# Shaping a minibinder for an isochorismatase-like protein

A proline on the target juts into a cluster of hydrophobic side chains from our 64-residue minibinder. That target is an isochorismatase-like domain-containing protein from Streptacidiphilus. Every structure here is modelled and every binding effect predicted from those models, not measured.

Target: MPENQDPHTAPHLEQIEHQCYVDDMPTVLVLIDAQRDMLLSPTVAAALRTLLSQARNEGAPVVHLRTGRQELMFGSWPQEQVVEHTADDAFLGSALSDALPLGHRIVLAGVWSEEAVRSTALSALKRGHRVLLASGAHEGYAPDAAPRIEHELARAGAVIAGADAVAFD

Starting binder: METPEERRARLRAAIKAYERPYEALKARLPRPGEPPSDEEADEVFGEFGLTWQGFKDLFLDLLR

The two are predicted to dock like this:
Amino acid sequence: MPENQDPHTAPHLEQIEHQCYVDDMPTVLVLIDAQRDMLLSPTVAAALRTLLSQARNEGAPVVHLRTGRQELMFGSWPQEQVVEHTADDAFLGSALSDALPLGHRIVLAGVWSEEAVRSTALSALKRGHRVLLASGAHEGYAPDAAPRIEHELARAGAVIAGADAVAFD
Amino acid sequence: METPEERRARLRAAIKAYERPYEALKARLPRPGEPPSDEEADEVFGEFGLTWQGFKDLFLDLLR
Repeated sequence: MPENQDPHTAPHLEQIEHQCYVDDMPTVLVLIDAQRDMLLSPTVAAALRTLLSQARNEGAPVVHLRTGRQELMFGSWPQEQVVEHTADDAFLGSALSDALPLGHRIVLAGVWSEEAVRSTALSALKRGHRVLLASGAHEGYAPDAAPRIEHELARAGAVIAGADAVAFD
Repeated sequence: METPEERRARLRAAIKAYERPYEALKARLPRPGEPPSDEEADEVFGEFGLTWQGFKDLFLDLLR
């Protein structure tokens, strides 16, 4: 009897490796339009500062989305990317696709919940990214927009977690 | 003089105090992100016993 009669080993290893690879990917913070020309609530601004500090302390990559070539609220470090966009879906016509070419774990925060935040989150999900929306670190135009958009994005497959509970390792 | 813990407590209290005044001001703006006039902001914050300058100072402190 030949020793090589088990033909079923290879496919299971491939699936296991794929899952481990996804879990080992560094989490990227994507700050959406945190710009000095935006009037933000102090609560959301503080949450954005906290997330940025956490990402920097953990050595996580940071992508700063910007529209209208405005100054960034918190500045950027040399190793961080600054991506200009014009569409609400920041993946359209911008360098964001190049910055996030494969399925990443991304944390989204910024403004406005029902515009760039919503559109970019939905596009990220369709592109195969694992999306976490940082609750308390995004703000909408309408008074009820943030929780409404969180509910919509959760149904679309995003994870909703409090900004204080986000980890980048 | 101020410890990091004292600073965080002060900022947390200021943030809470400005939550309702901020929402009142935002409700008067035609779109989010457009700057208010100083006069409009002073009027709104004054109704809460607060100042527009105090809000701007809080915001700058949060950026540091």

The proline is target Pro42, where the binder's first and third helices meet the site. Mutations always belong to the binder, and the partners they touch to the target. We compare each mutant with the working design, the best so far, which changes only when a mutant beats it.

## 1. Histidine in place of Tyr22

Tyr22, in the first helix, lies along target Leu39 through Pro42, hydrogen-bonding to that backbone and to Glu139. What is your verdict on histidine: tighter, looser or the same?

Prediction: About the same, so tyrosine stays. Histidine loses Glu139 but bonds to the backbone of Leu39, Leu40 and Ser41, which may compensate.

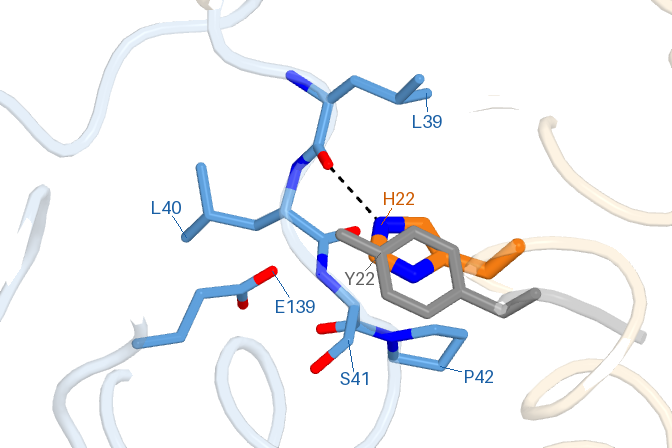
Histidine (orange) in place of Tyr22 (gray), with target Leu39 through Pro42 and Glu139 in blue. Dashes in these pictures mark polar contacts in a single prediction; the discussion ignores those that don't recur across predictions.

## 2. Valine in place of Trp52, tyrosine in place of Leu62

In the third helix, Trp52 rests on target Leu39, and Leu62 on Pro42 and Ala46. What impact do these mutations have?

Prediction: Binding strength falls sharply. No reliable bound arrangement emerges, so we cannot read contacts or blame either mutation alone.

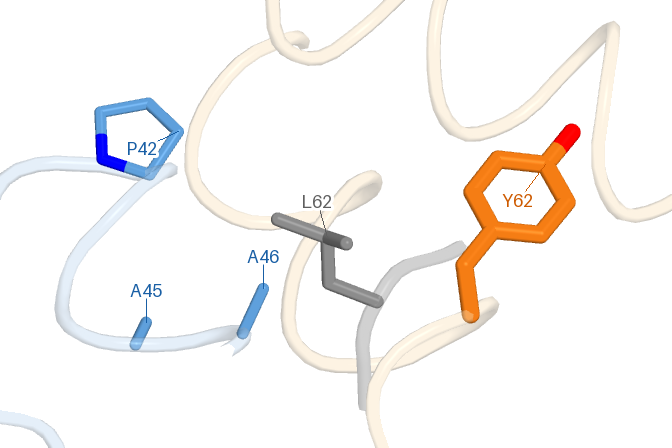
Tyrosine in place of Leu62, with target Pro42, Ala45 and Ala46.

## 3. Phenylalanine in place of Arg31, valine in place of Pro32

In a binder loop, Arg31 forms a salt bridge with target Glu115, while Pro32 touches Trp112 and Tyr141. Is this mutant a stronger or weaker candidate?

Prediction: Weaker, it seems. Valine keeps proline's partners, but phenylalanine only grazes Tyr141. The missing salt bridge may contribute.

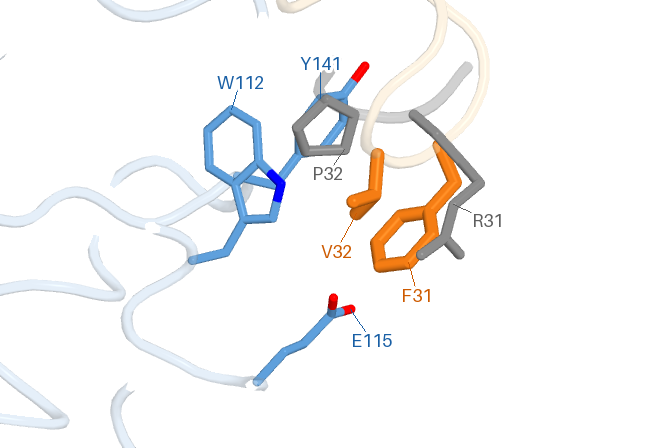
Phenylalanine and valine in place of Arg31 and Pro32, with target Trp112, Glu115 and Tyr141.

## 4. Histidine in place of Tyr22, tyrosine in place of Lys26

Both original residues reach target Glu139, Lys26 through a salt bridge. The lysine also bonds to Gly140's backbone and leans on Tyr141. What happens to binding?

Prediction: It probably deteriorates greatly, and the binder's placement becomes uncertain. Histidine alone is neutral, which points to the lysine's replacement or to the combination.

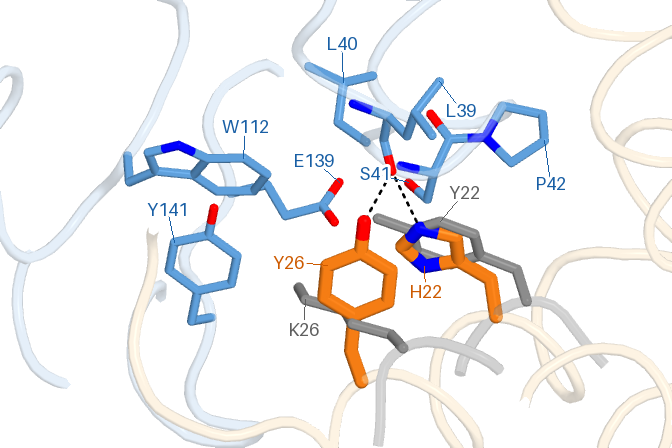
Histidine and tyrosine in place of Tyr22 and Lys26, with target Leu39 through Pro42, Glu139 and Tyr141.

## 5. Leucine in place of Trp52

Trp52 sets its broad ring against target Leu39. How is binding affected by leucine here?

Prediction: Very negatively. Leucine makes no lasting target contact, and binder Tyr22 stops resting against Glu139. The smaller side chain probably cannot span the gap to Leu39.

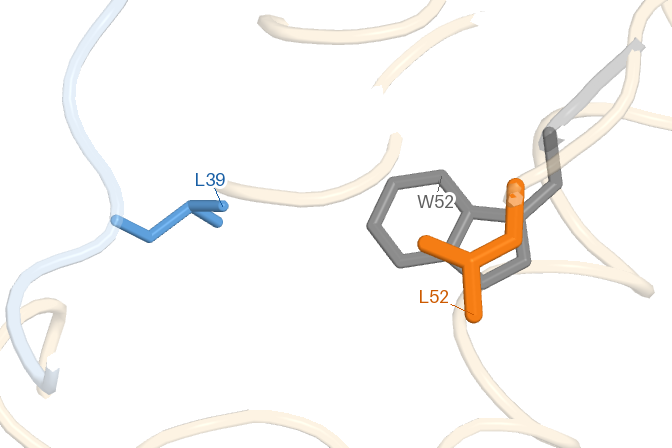
Leucine in place of Trp52, with target Leu39.

## 6. Aspartate in place of Arg31

Arg31 pairs with target Glu115. Should reversing its charge count as a gain-of-binding mutation?

Prediction: No, it loses binding. Aspartate finds no steady partner. Both mutants that replace Arg31 break its salt bridge and loosen binder Tyr22's packing against Glu139, suggesting that arginine helps seat this edge of the interface.

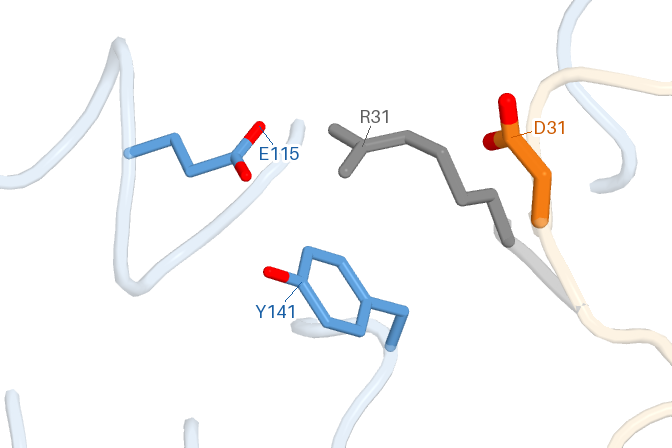
Aspartate in place of Arg31, with target Glu115 and Tyr141.

## 7. Phenylalanine in place of Leu29, isoleucine in place of Phe59

Loop residue Leu29 brushes target Leu39 and Tyr141, while Phe59, in the third helix, contacts Leu40, Ala45 and Met73. Tighter, looser or the same?

Prediction: About the same, and neither mutation is kept. The new phenylalanine settles on Leu39, and isoleucine trades Phe59's partners for Pro42. Gains and losses may cancel.

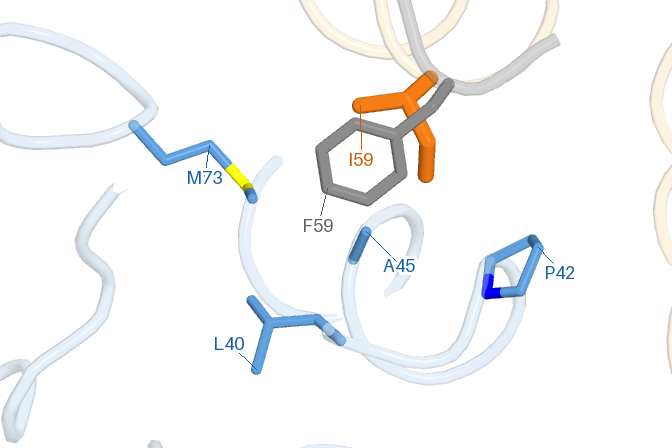
Isoleucine in place of Phe59, with target Leu40, Pro42, Ala45 and Met73.

## 8. Isoleucine in place of Leu63

Leu63 ends the third helix against target Met73 and Phe74. What is the impact of its isomer?

Prediction: Binding strength increases, and Ile63 joins the working design. It rests on the same residues, so the contacts do not explain the gain.

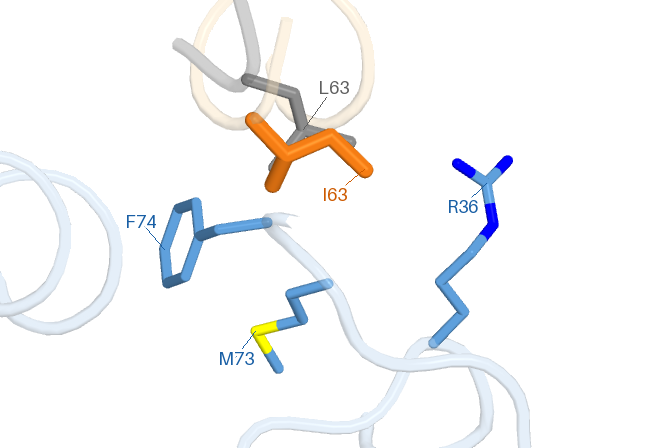
Isoleucine in place of Leu63, with target Arg36, Met73 and Phe74.

## 9. Lysine in place of Glu19, phenylalanine in place of Tyr22

From the first helix, Glu19 hydrogen-bonds to target Thr43, and Tyr22 to Glu139 and Ser41's backbone. Would this be a stronger or weaker candidate?

Prediction: Weaker, it seems. Phenylalanine still covers Leu39 through Pro42 but has no hydroxyl, and lysine holds no partner. Lost hydrogen bonds at either position could be responsible.

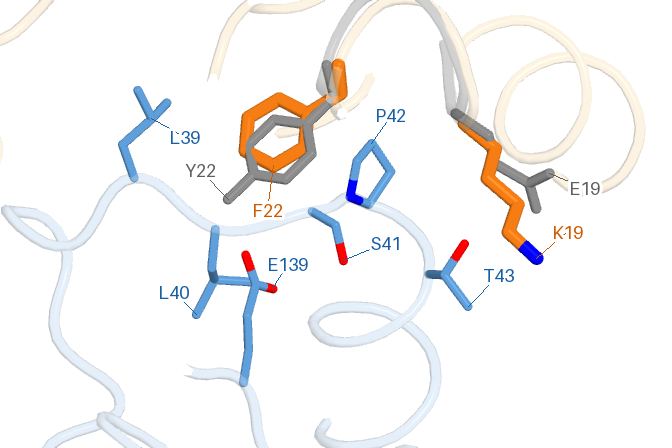
Lysine and phenylalanine in place of Glu19 and Tyr22, with target Leu39 through Thr43 and Glu139.

## 10. Phenylalanine in place of Leu62

Leu62 now sits against target Pro42. What happens when the binder carries a ring here?

Prediction: Binding probably deteriorates greatly. Phenylalanine touches Pro42, Ala45 and Ala46, and its backbone bonds to Arg49, but binder Ile63 loses Met73 and Phe74. The added bulk may lever its neighbour off that hydrophobic patch.

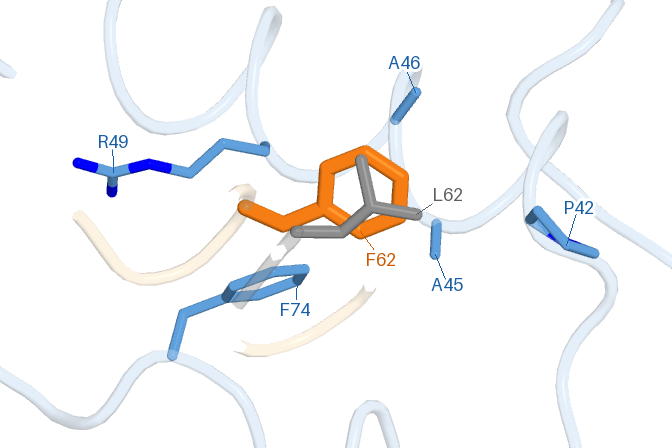
Phenylalanine in place of Leu62, with target Pro42, Ala45, Ala46, Arg49 and Phe74.

## 11. Glutamine in place of Glu23, glutamate in place of Leu60

Glu23, in the first helix, has no steady partner, and Leu60, in the third, just reaches target Arg36. How is binding affected?

Prediction: Positively, and both mutations carry forward. Glu60 forms a salt bridge with Arg36, Gln23 skims Ser41, and binder Arg31's backbone bonds to Tyr141. The new charge pair may help, as may removing a negative charge near target Glu139.

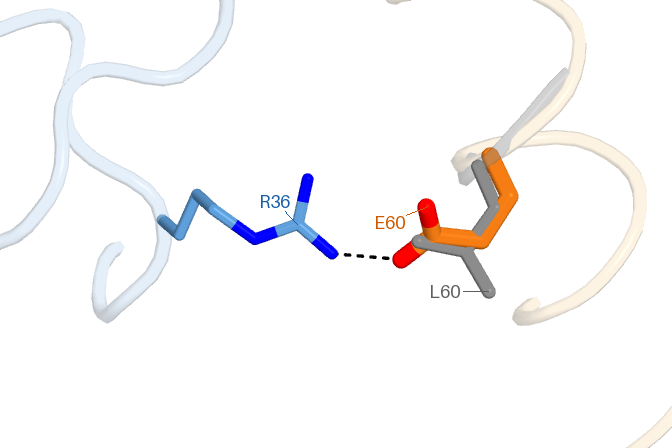
Glutamate in place of Leu60, with target Arg36.

## 12. Asparagine in place of Glu19, leucine in place of Glu60

Glu19 bonds to target Thr43, and Glu60 pairs with Arg36. Is this a gain-of-binding mutant?

Prediction: No, it loses heavily. The shorter asparagine makes no lasting contact, leucine merely brushes Arg36, and binder Arg31's bond to Tyr141 disappears. These polar losses probably add up.

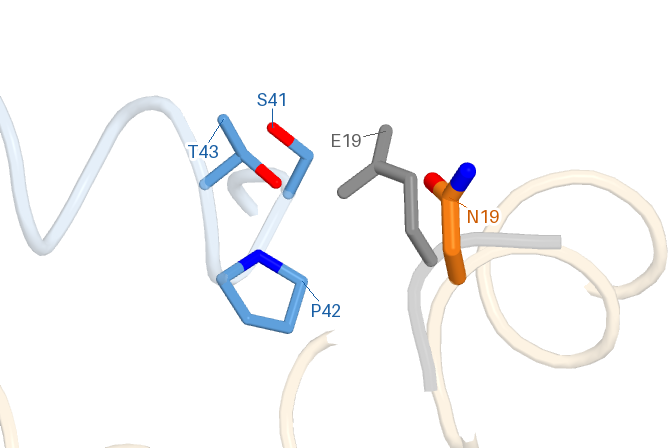
Asparagine in place of Glu19, with target Ser41, Pro42 and Thr43.

## 13. Phenylalanine in place of Leu25, glutamate in place of Lys26

In the first helix, Leu25 grazes target Leu39, while Lys26 engages Glu139, Gly140 and Tyr141. Your verdict: tighter, looser or the same?

Prediction: Much looser. Phenylalanine finds no partner, binder Tyr22 loses its packing against Leu39, and Glu26 faces Glu139. Turning attraction into repulsion is a likely cause, though neither mutation is tested alone.

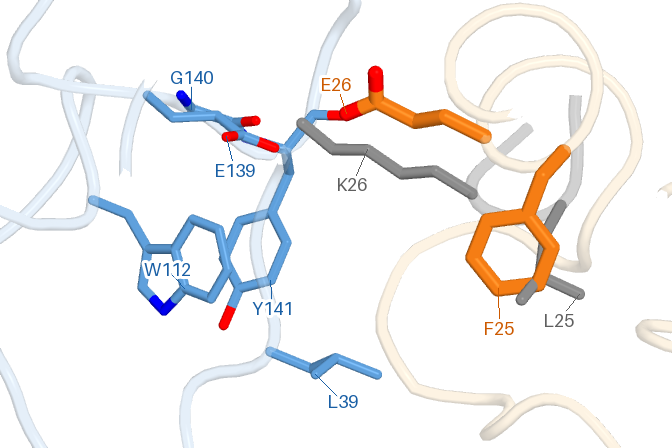
Phenylalanine and glutamate in place of Leu25 and Lys26, with target Leu39 and Glu139 through Tyr141.

## 14. Tyrosine in place of Ile15

Ile15, in the first helix, nestles against target Pro42 and Thr43. What impact does tyrosine have?

Prediction: Binding strength drops steeply. Tyrosine keeps both partners and binder Leu25 gains Leu39, but Leu58 leaves Pro42, and the binder's backbone loses bonds to Arg49 and Tyr141. The larger ring probably shifts the binder's seating.

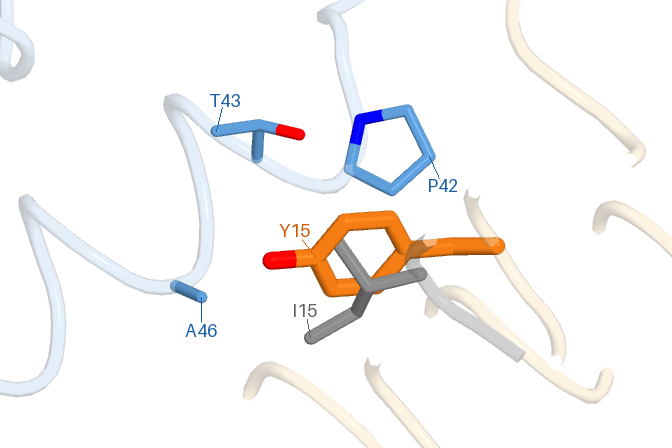
Tyrosine in place of Ile15, with target Pro42, Thr43 and Ala46.

## 15. Methionine in place of both Pro35 and Phe59

Loop residue Pro35 has no regular partner, and Phe59 now touches target Ala45 and Met73. A stronger candidate or a weaker one?

Prediction: Stronger, it seems, and both methionines are kept. Met35 reaches Asp37 and Leu39, and Met59 fits against Leu40, Pro42 and Ala45. Binder Leu25 also closes on Leu39, although Glu19's bond to Thr43 lapses. Flexible hydrophobic chains may follow this surface more closely.

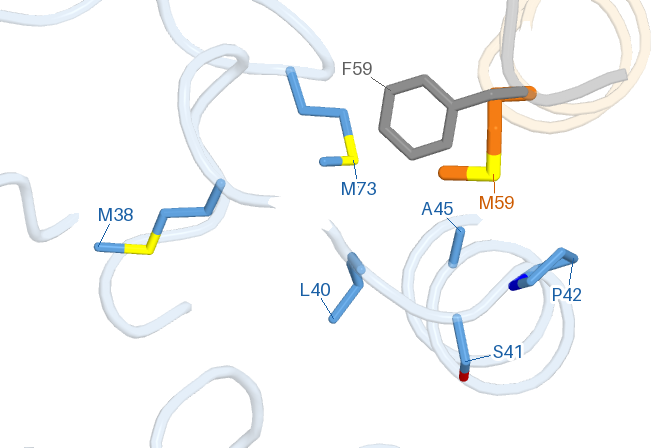
Methionine in place of Phe59, with target Leu40, Pro42, Ala45 and Met73.

## 16. Glutamate in place of Arg8, phenylalanine in place of Ile63

Arg8, early in the first helix, makes no steady contact. Ile63 touches target Met73 and Phe74, and its backbone bonds to Arg49. What happens to binding?

Prediction: It probably improves, and both mutations are kept. Glu8 forms a salt bridge with Arg49, though binder Arg7 now lies near that positive charge. Phe63 holds Met73 and Phe74 and adds Arg36, while binder Glu19 bonds to Ser41 and Thr43. Charge pairing, broader packing or both could explain the gain.

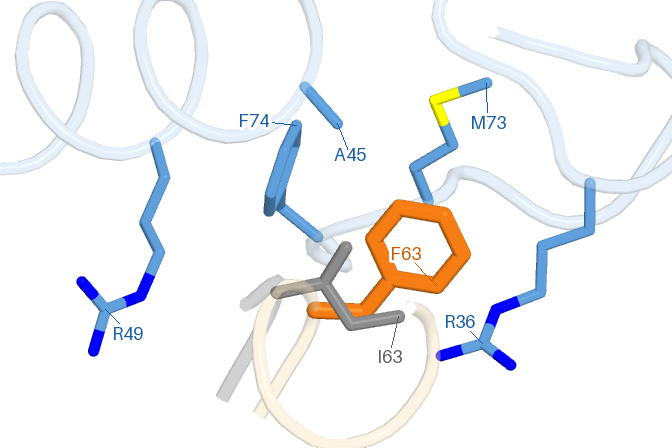
Phenylalanine in place of Ile63, with target Arg36, Arg49, Met73 and Phe74.

## What does this target want?

The best design is mutant 16, carrying Glu8, Gln23, Met35, Met59, Glu60 and Phe63. It is predicted to bind far better than the starting binder.

Final binder: METPEEREARLRAAIKAYERPYQALKARLPRPGEMPSDEEADEVFGEFGLTWQGFKDLMEDLFR

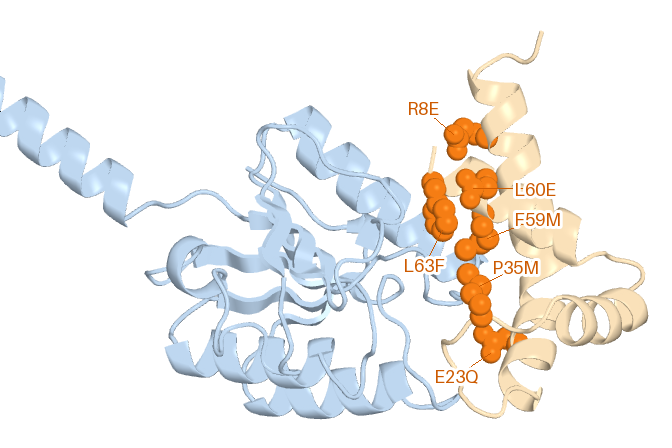
The final complex, with the target pale blue, the binder pale orange and the side chains changed from the start as orange spheres.

The predictions favor hydrophobic cover for target Leu39, Leu40 and Pro42: large rings at binder positions 52 and 55, aliphatic chains at 15, 58 and 62, and flexible methionines at 35 and 59, tested only together. Position 22 suits a ring that can hydrogen-bond, and position 63 takes isoleucine or phenylalanine against target Met73 and Phe74.

Around this core, the favored designs match charges: binder Lys26 with target Glu139, Glu60 with Arg36, and Glu8 with Arg49. They also retain Glu19 near target Thr43 and Arg31 in the binder's loop.

The predictions argue against shrinking Trp52, putting aromatic bulk at 15 or 62, and placing acids at 26 or 31. Judge a mutation by what its neighbours lose as well as by what it gains.